Q: Which part of phosphoserine phosphatase, here the Paenibacillus enzyme, does this nanobody cover?

A: A mixed surface: a helix face carrying serine, tryptophan, glutamate and arginine, a neighboring strand rich in threonine, valine and isoleucine, and loops lined with proline and phenylalanine. All three CDRs take part. Every structure and outcome discussed here is a computed prediction; nothing was measured in a lab.

Q: These are the two chains, each numbered sequentially from its first residue.
Target: MKPFAFLSDFDGTLSQRDFYHLMIDRFFPEWGNQFYQDWKKTKKINVEFLNIIFGKLNLTEEQLLDEIRKIPLTPGAIEFVNEVQARGGDFYIVSAGTSWYIERLLQVLEIPNVTVISMPAVHENGALRIAPDTANPFFSEVFGLDKRKVLEDIRGRYRTVLFAGDSEPDLEAAKAADIAFARGELRELLKRDGVSHVPVDDYHAISGYLNNNGWPE
Starting nanobody: DVQLVESGGGLVQPGGSLRLSCAASGRITRFNPFGWFRQAPGKAREFVVAISGDGLKYDAVSLEGRFTISRDNAKNTVYLQINSLRPEDTAVYYCASTRAGYRISLQPEDSYDYWGQGTLVTVSS

The predicted pose of the binder on its target:
């Protein structure tokens, strides 16, 4: 049995901003922001929403890679990934977006040995289309990916499972983790539900907490 | 089940180039990842290159970019282009794949469920 796993959401947790928000601000600032606001009135951010935004892109793979290079990482993110691995832990990215931009970012940053669990996508005709698989055991009708099922699937291999997230798709995984670190909206959702968690602003704060309270062994 | 058949091996001279093919059949989609591995005589099988379900390519740093993977989804065929061949590239080359899924981990050979029979590449000394 391995000592621990650290599971992190990507958009808004490891990165400062959701990739779709970066694409909206860059390429569709008027239409995209209005569409986002209208969508959120009655619907959750899900695969259908993402495919509408990403489906409007008209970018080559190289142009998309240029935008991926601009993704702003949360302070301390790279250092923390390295620290987890140096302490014998495994680092997982668990994302309801797509692995398409995440795995490319990891290559650009030369960050090895991170497991990505997310939905694949296809780049065709300048657009990006996420391809969910409803037969996949981690499929979620609501968010595309059920992060709690991912956590429970890997838990048996580790003595301790940690989780970091920022928003509603992270809630059930955060409830199931041995320690949950919460940014943004997730803080309020966990507080609302009476769930123990560590509120943090960045990965320096997560590292600081573990240094002060002990890293899992 | 997925079946994989490699072809294109043979005898080549140092500095030459060779293109291997891997024909895939069975339950295959554009999202199945593929890897190439090789095994030199008396050595462990080692990772060469892979392509993810998202089309991102991975290569072994020790091979200095001389090996390139590509795929033709219409033909369900994956290729390995080997350039600047050296005698130490003499090996049996294997194509590997696994079911399409959400998890990406492509360098370990235990990530792959399906393997071809291999094709021999001999680089003359």
């Amino acid at each position: 049995m391995k000592p621990f796993a650290f599971l992190s959401d990507f958009d808004g947790t490891l990165s400062q901003r959701d990739f779709y928000h970066l694409m909206i601000d860059r390429f569709f600032p008027e239409w995209g922001n209005q569409f986002y606001q209208d969508w959120k009135k009655t619907k959750k951010i899900n695969v259908e929403f993402l495919n509408i935004i990403f489906g409007k892109l008209n970018l080559t793979e190289e142009q998309l890679l240029d935008e991926i290079r601009k993704i702003p990482l949360t302070p301390g993110a790279i250092e923390f990934v390295n620290e987890v691995q140096a302490r014998g832990g495994d680092f997982y990215i668990v994302s309801a977006g797509t692995s398409w931009y995440i795995e490319r970012l990891l290559q650009v940053l030369e960050i090895p040995n991170v497991t990505v669990i997310s939905m694949p996508a296809v780049h065709e005709n300048g657009a990006l289309r996420i391809a969910p698989d409803t037969a996949n055991p981690f499929f979620s009708e609501v968010f595309g990916l059920d992060k709690r099922k991912v956590l429970e699937d890997i838990r048996g291999r580790y003595r301790t499972v940690l989780f970091a997230g920022d928003s509603e798709p992270d809630l059930e995984a955060a409830k199931a983790a041995d320690i949950a670190f919460a940014r943004g909206e997730l803080r309020e959702l966990l507080k609302r539900d009476g769930v123990s968690h560590v509120p943090v602003d960045d990965y320096h704060a997560i590292s600081g907490y573990l240094n002060n309270n002990g890293w899992p062994e | 089940d997925v079946q994989l058949v490699e072809s294109g091996g043979g005898l080549v001279q140092p500095g030459g180039s060779l293109r291997l093919s891997c024909a895939a059949s069975g339950r295959i989609t554009r999202f199945n990842p593929f890897g190439w591995f090789r095994q030199a005589p008396g050595k462990a099988r080692e990772f060469v290159v892979a392509i993810s379900g998202d089309g991102l390519k991975y290569d072994a740093v020790s091979l200095e970019g001389r090996f390139t993977i590509s795929r033709d989804n219409a033909k369900n065929t994956v290729y390995l282009q080997i350039n600047s061949l050296r005698p130490e590239d003499t090996a049996v080359y294997y194509c590997a794949s696994t079911r399409a899924g959400y998890r990406i981990s492509l360098q370990p050979e235990d990530s792959y469920d399906y393997w071809g029979q291999g094709t021999l590449v001999t680089v003359s000394s």
Take R30P first. Arg30, in CDR1, packs on target Val122 and forms a salt bridge with target Glu124. Is the R30P variant predicted to bind weaker than the starting design, or stronger?

A: Much weaker, by prediction, so the starting design stays the best so far. Pro30 has no steady contact with the target. Elsewhere, Ser52 loses its hydrogen bond to target Glu103, although binder Arg103 gains a salt bridge there. A likely reason is that proline has no charge to offer Glu124.

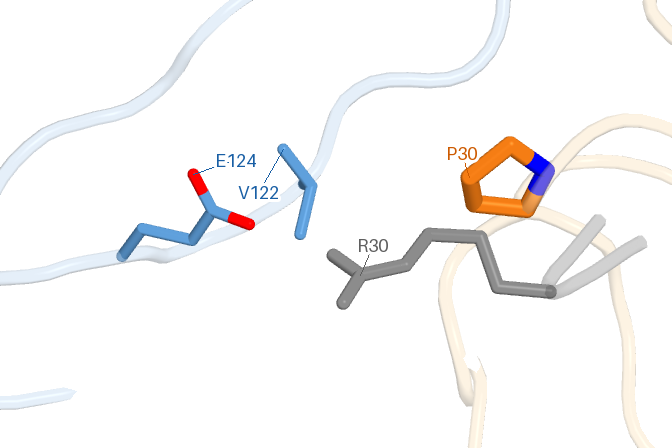
R30P in close-up, with the old side chain gray, the new one orange, and target Val122 and Glu124 blue. Here and below, any dashes link polar atoms that lie close in one sampled model; the text goes by what most predictions agree on, which may be fewer bonds.

Q: Next, R30F/L56I/R103N, again on the starting design. Besides Arg30, this replaces Leu56 in CDR2, which packs on target Glu103, Arg104 and Gln107, and Arg103 in CDR3, which packs on target Thr115 with target Arg157, a like charge, nearby. Is the trio expected to reduce how well the binder holds on?

A: Yes, the predicted hold is greatly reduced, and the trio is dropped. The model settles on no reliable placement for the variant, so there are no new contacts to interpret. With three mutations together, the blame can't be divided.

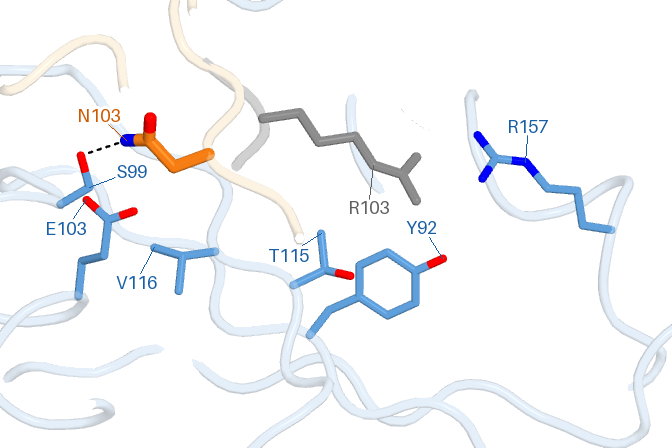
The R103N part of the trio, with target Tyr92, Ser99, Glu103, Thr115, Val116 and Arg157.

Q: Now F31V on the starting design. Phe31, in CDR1, packs on target Pro120, Val122 and Ala131. Would this be expected to tighten or loosen the grip?

A: Loosen it, the model predicts, so Phe31 stays. Val31 reaches only Pro120. Valine is greasy too, but probably too small to cover the patch that the aromatic ring fills.

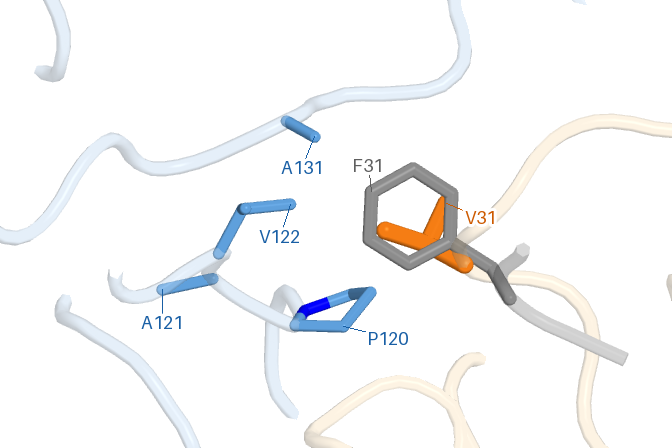
F31V beside target Pro120, Ala121, Val122 and Ala131.

Q: D54S is next. Asp54, in CDR2, hydrogen-bonds to target Ser99, Arg104 and the backbone of Ala121, and packs on Ser99, Trp100, Glu103 and Pro120. It also sits close to Glu103, which shares its negative charge. How would the predicted binding shift?

A: It would probably strengthen, and this becomes the best design so far. Ser54 keeps all three hydrogen bonds and the packing on Trp100, while the other packing goes. The gain plausibly comes from removing the repulsion between two acids.

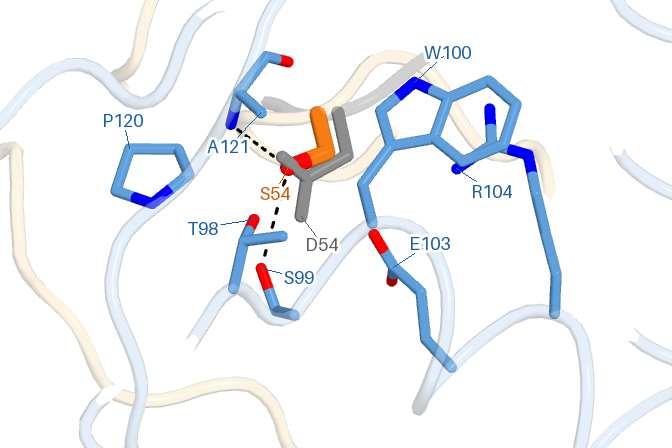
D54S among target Thr98, Ser99, Trp100, Glu103, Arg104, Pro120 and Ala121.

Q: Back to position 30, now with Ser54 in place: R30E. Arg30 still packs on target Val122 and pairs with Glu124, though target Arg129, a like charge, is also near. Is the R30E variant predicted to bind weaker than the best design so far, or stronger?

A: Weaker, most likely, so Arg30 is kept. Glu30 only grazes Val122. Reversing the charge gives up the attraction to Glu124, which may outweigh any relief near Arg129.

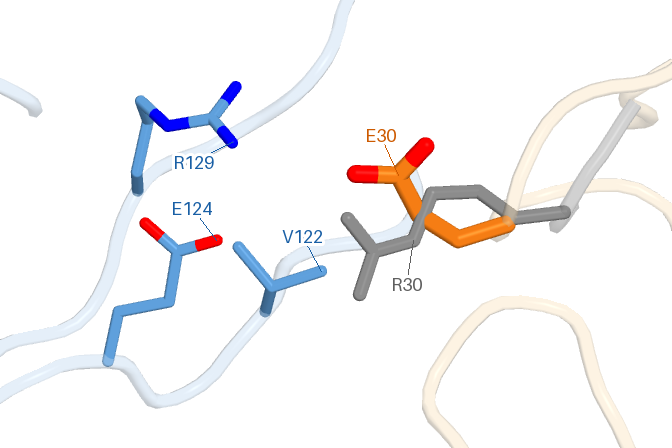
R30E near target Val122, Glu124 and Arg129.

Q: What about R103G? In the best design so far, Arg103 packs on target Thr115 and Ile117 and forms a salt bridge with Asp153, with Arg157 still close. Is R103G expected to reduce the hold?

A: Yes, a weaker hold is predicted, and Arg103 stays. Gly103 makes only faint contact with the strand. Nearby, Ile104 loses its backbone pairing with target Val116, and Tyr58 its hydrogen bond to Glu103. Glycine has no side chain to replace arginine's packing or charge, which probably matters here.

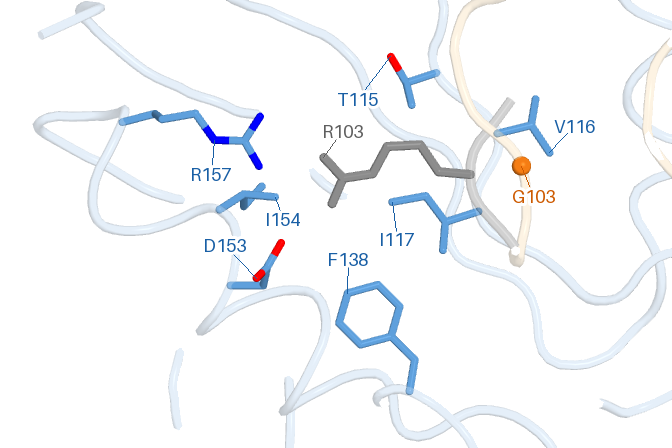
R103G with target Thr115, Val116, Ile117, Phe138, Asp153, Ile154 and Arg157.

Q: Then Q107R. This is the binder's own Gln107, in CDR3, not the target's Gln107, and it has no steady contact with the target. Would the mutation be expected to tighten or loosen the grip?

A: Tighten it, according to the prediction, so Arg107 is carried forward in a new best design. Yet Arg107 has no steady contact either, so the contacts don't explain the gain.

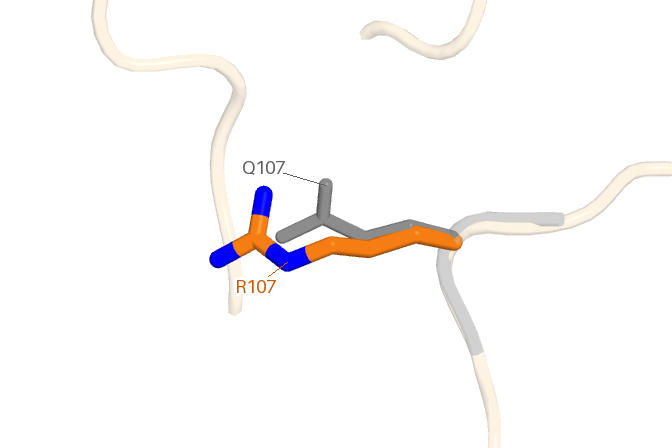
Q107R in the binder, with no target residue close enough to be drawn.

Q: Now Y102W, on that design. Tyr102, in CDR3, packs on target Ser118, Met119, Pro120, Asn136, Phe138 and Leu145. Its backbone pairs with that of Ser118, and its side chain hydrogen-bonds to the backbone of Asp133. How would the predicted binding shift?

A: It would likely weaken a great deal, so Tyr102 remains. No trustworthy placement emerges for the variant, so its contacts can't be read. One possible reason is that tryptophan, though aromatic, is bulkier and lacks tyrosine's hydroxyl.

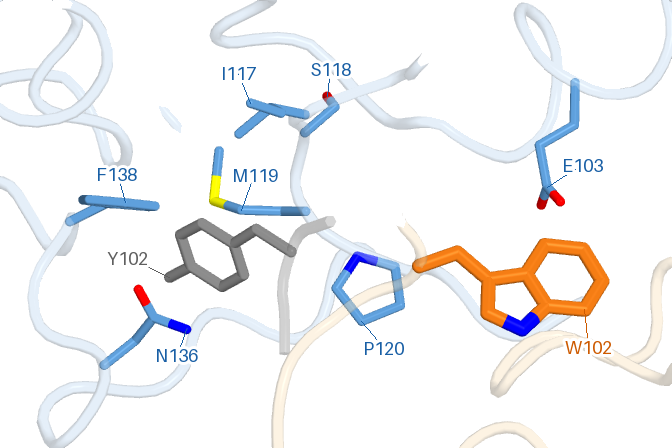
Y102W laid onto the earlier design's pose, with target Glu103, Ile117, Ser118, Met119, Pro120, Asn136 and Phe138.

Q: S52R comes next. Ser52, in CDR2, hydrogen-bonds to target Glu103. Is the S52R variant predicted to bind weaker than the best design so far, or stronger?

A: Far weaker, most likely, and Ser52 stays. Again the model finds no dependable pose. Arginine's charge should suit Glu103, so its much greater size may be the problem.

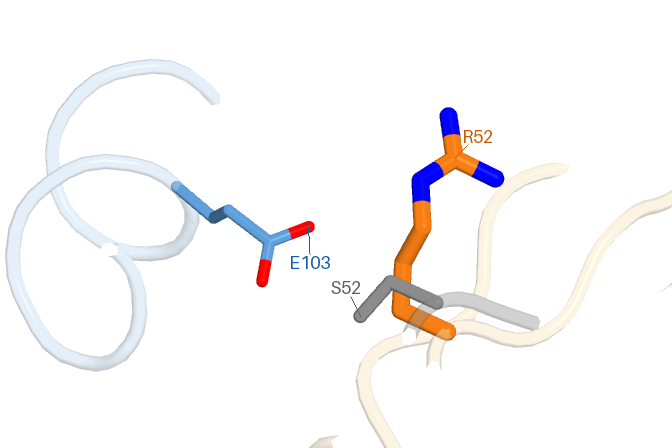
S52R laid onto the earlier design's pose, beside target Glu103.

Q: Consider L56N/I104W/S105A together. Leu56 packs on target Glu103, Arg104 and Gln107. In CDR3, Ile104 packs on Glu103 and pairs by backbone with Val116, and Ser105 packs on Thr115. Is this set expected to reduce the hold?

A: Yes, by a wide margin in the prediction, and it is set aside. Asn56 keeps two of its packing contacts and gains a hydrogen bond to target Gln107, but Trp104 has only glancing contact and Ala105 none that is steady. The weakened CDR3 footing may contribute, though the set can't single out one mutation.

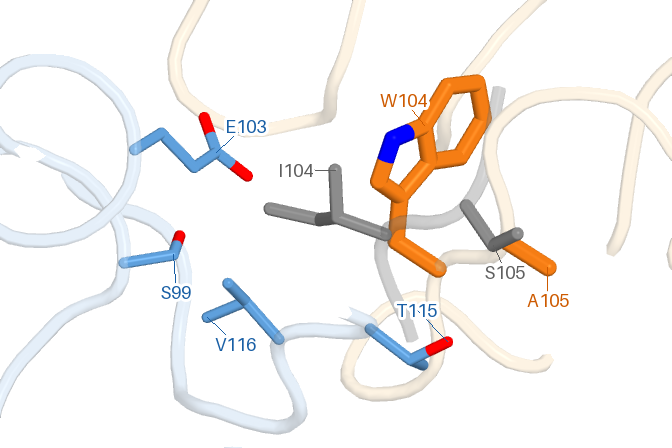
I104W and S105A with target Ser99, Glu103, Thr115 and Val116.

Q: Return to Tyr102, with its broad packing and its hydrogen bond to the Asp133 backbone, and try Y102L. Would that be expected to tighten or loosen the grip?

A: Loosen it severely, the model expects, so tyrosine stays. Leu102 packs only on target Ile117 and Phe138. Leucine is greasy but has neither the ring nor the hydroxyl, a likely reason for the loss.

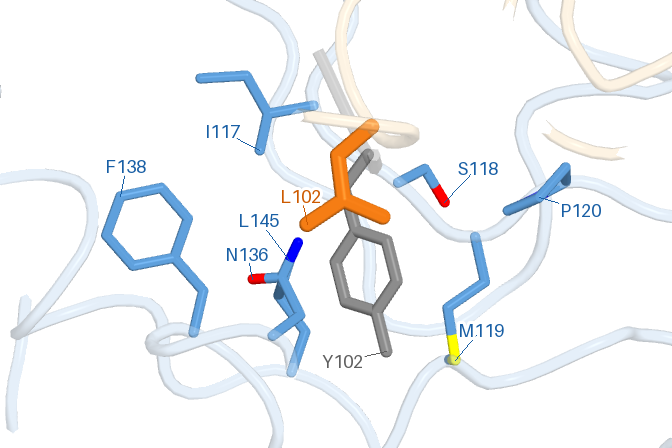
Y102L with target Ile117, Ser118, Met119, Pro120, Asn136, Phe138 and Leu145.

Q: And R103H? Arg103 now packs on target Thr115 and Ile117, near the like-charged Arg157. How would the predicted binding shift?

A: It would probably weaken sharply, and Arg103 is retained. His103 just brushes Val116 and Ile117. Its shorter side chain probably can't replace arginine's packing.

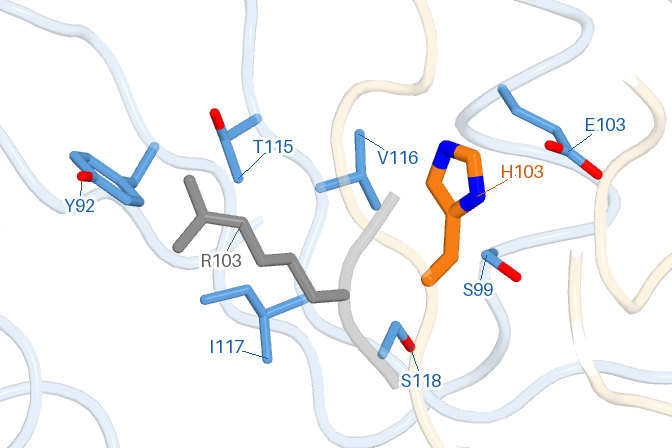
R103H with target Tyr92, Ser99, Glu103, Thr115, Val116, Ile117 and Ser118.

Q: Tyr102 again, its contacts unchanged, this time with Y102V. Is this variant predicted to bind weaker than the best design so far, or stronger?

A: Much weaker, by prediction, so Tyr102 stays. Val102 barely meets Val116 and Ile117. Ser54 gains hydrogen bonds to target Glu103 and Arg104 but loses the one to the Ala121 backbone. Valine is probably too small, and it too lacks the hydroxyl.

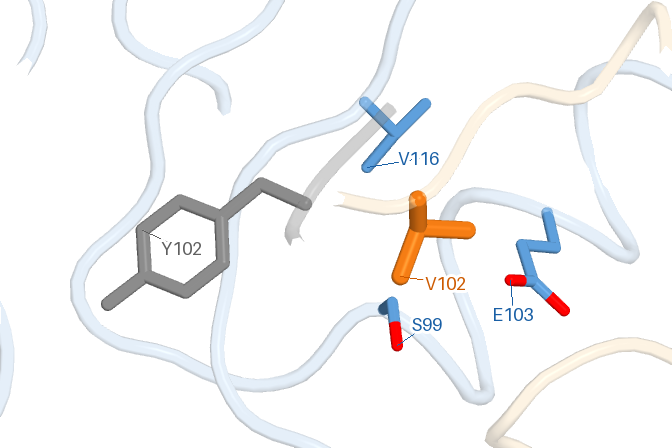
Y102V, with the old binder laid onto the new pose, and target Ser99, Glu103 and Val116.

Q: Now R30E/I104V/S105R. Arg30 packs on target Val122 and pairs with Glu124, Ile104 packs on Glu103 and pairs by backbone with Val116, and Ser105 packs on Thr115. Is this trio expected to reduce the hold?

A: No, the hold is predicted to become firmer, and the trio is carried forward. Glu30 only skims Arg129. Val104 keeps the backbone pairing and packs on both Glu103 and Val116, while Arg105 still packs on Thr115. R30E alone was predicted to weaken an earlier design, so the benefit may lie in the other two or in the combination; no variant separates them.

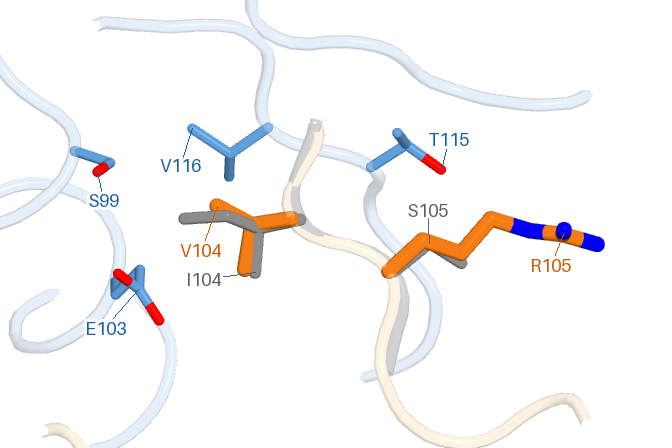
I104V and S105R with target Ser99, Glu103, Thr115 and Val116.

Q: Which design ends up best, then?

A: The last one, carrying R30E, D54S, I104V, S105R and Q107R. It is predicted to bind far better than the starting nanobody.
Final nanobody: DVQLVESGGGLVQPGGSLRLSCAASGRITEFNPFGWFRQAPGKAREFVVAISGSGLKYDAVSLEGRFTISRDNAKNTVYLQINSLRPEDTAVYYCASTRAGYRVRLRPEDSYDYWGQGTLVTVSS

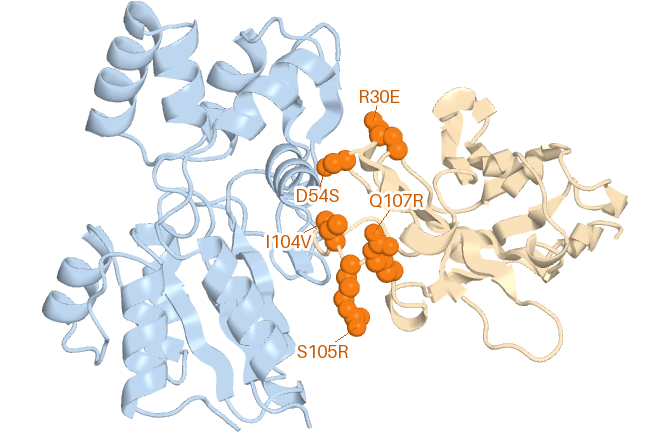
The whole final complex, target pale blue and binder pale orange, with the side chains that differ from the start as orange spheres.

Q: So what does this target want from a binder?

A: The predictions favor a tyrosine at 102 above all: tryptophan, leucine and valine each cost a great deal there. They favor a full aromatic ring at 31, over the Pro120, Val122 and Ala131 patch, and arginine at 103, where glycine and histidine both lose the packing on Thr115. Around target Glu103, small polar side chains look best: serine at 52 rather than arginine, and serine at 54 rather than an acid. Leu56, Lys57 and Tyr58 complete the CDR2 contacts, with Leu56 changed only in groups and the other two never changed. At 104, a compact branched side chain that keeps the backbone pairing with Val116 seems suitable, and arginine is tolerated at 105, but both rest on combined mutations. Position 30 stays unsettled: proline and glutamate are each predicted to hurt alone, yet glutamate sits in the final design. Arginine at 107 is predicted to help, for reasons the contacts don't show.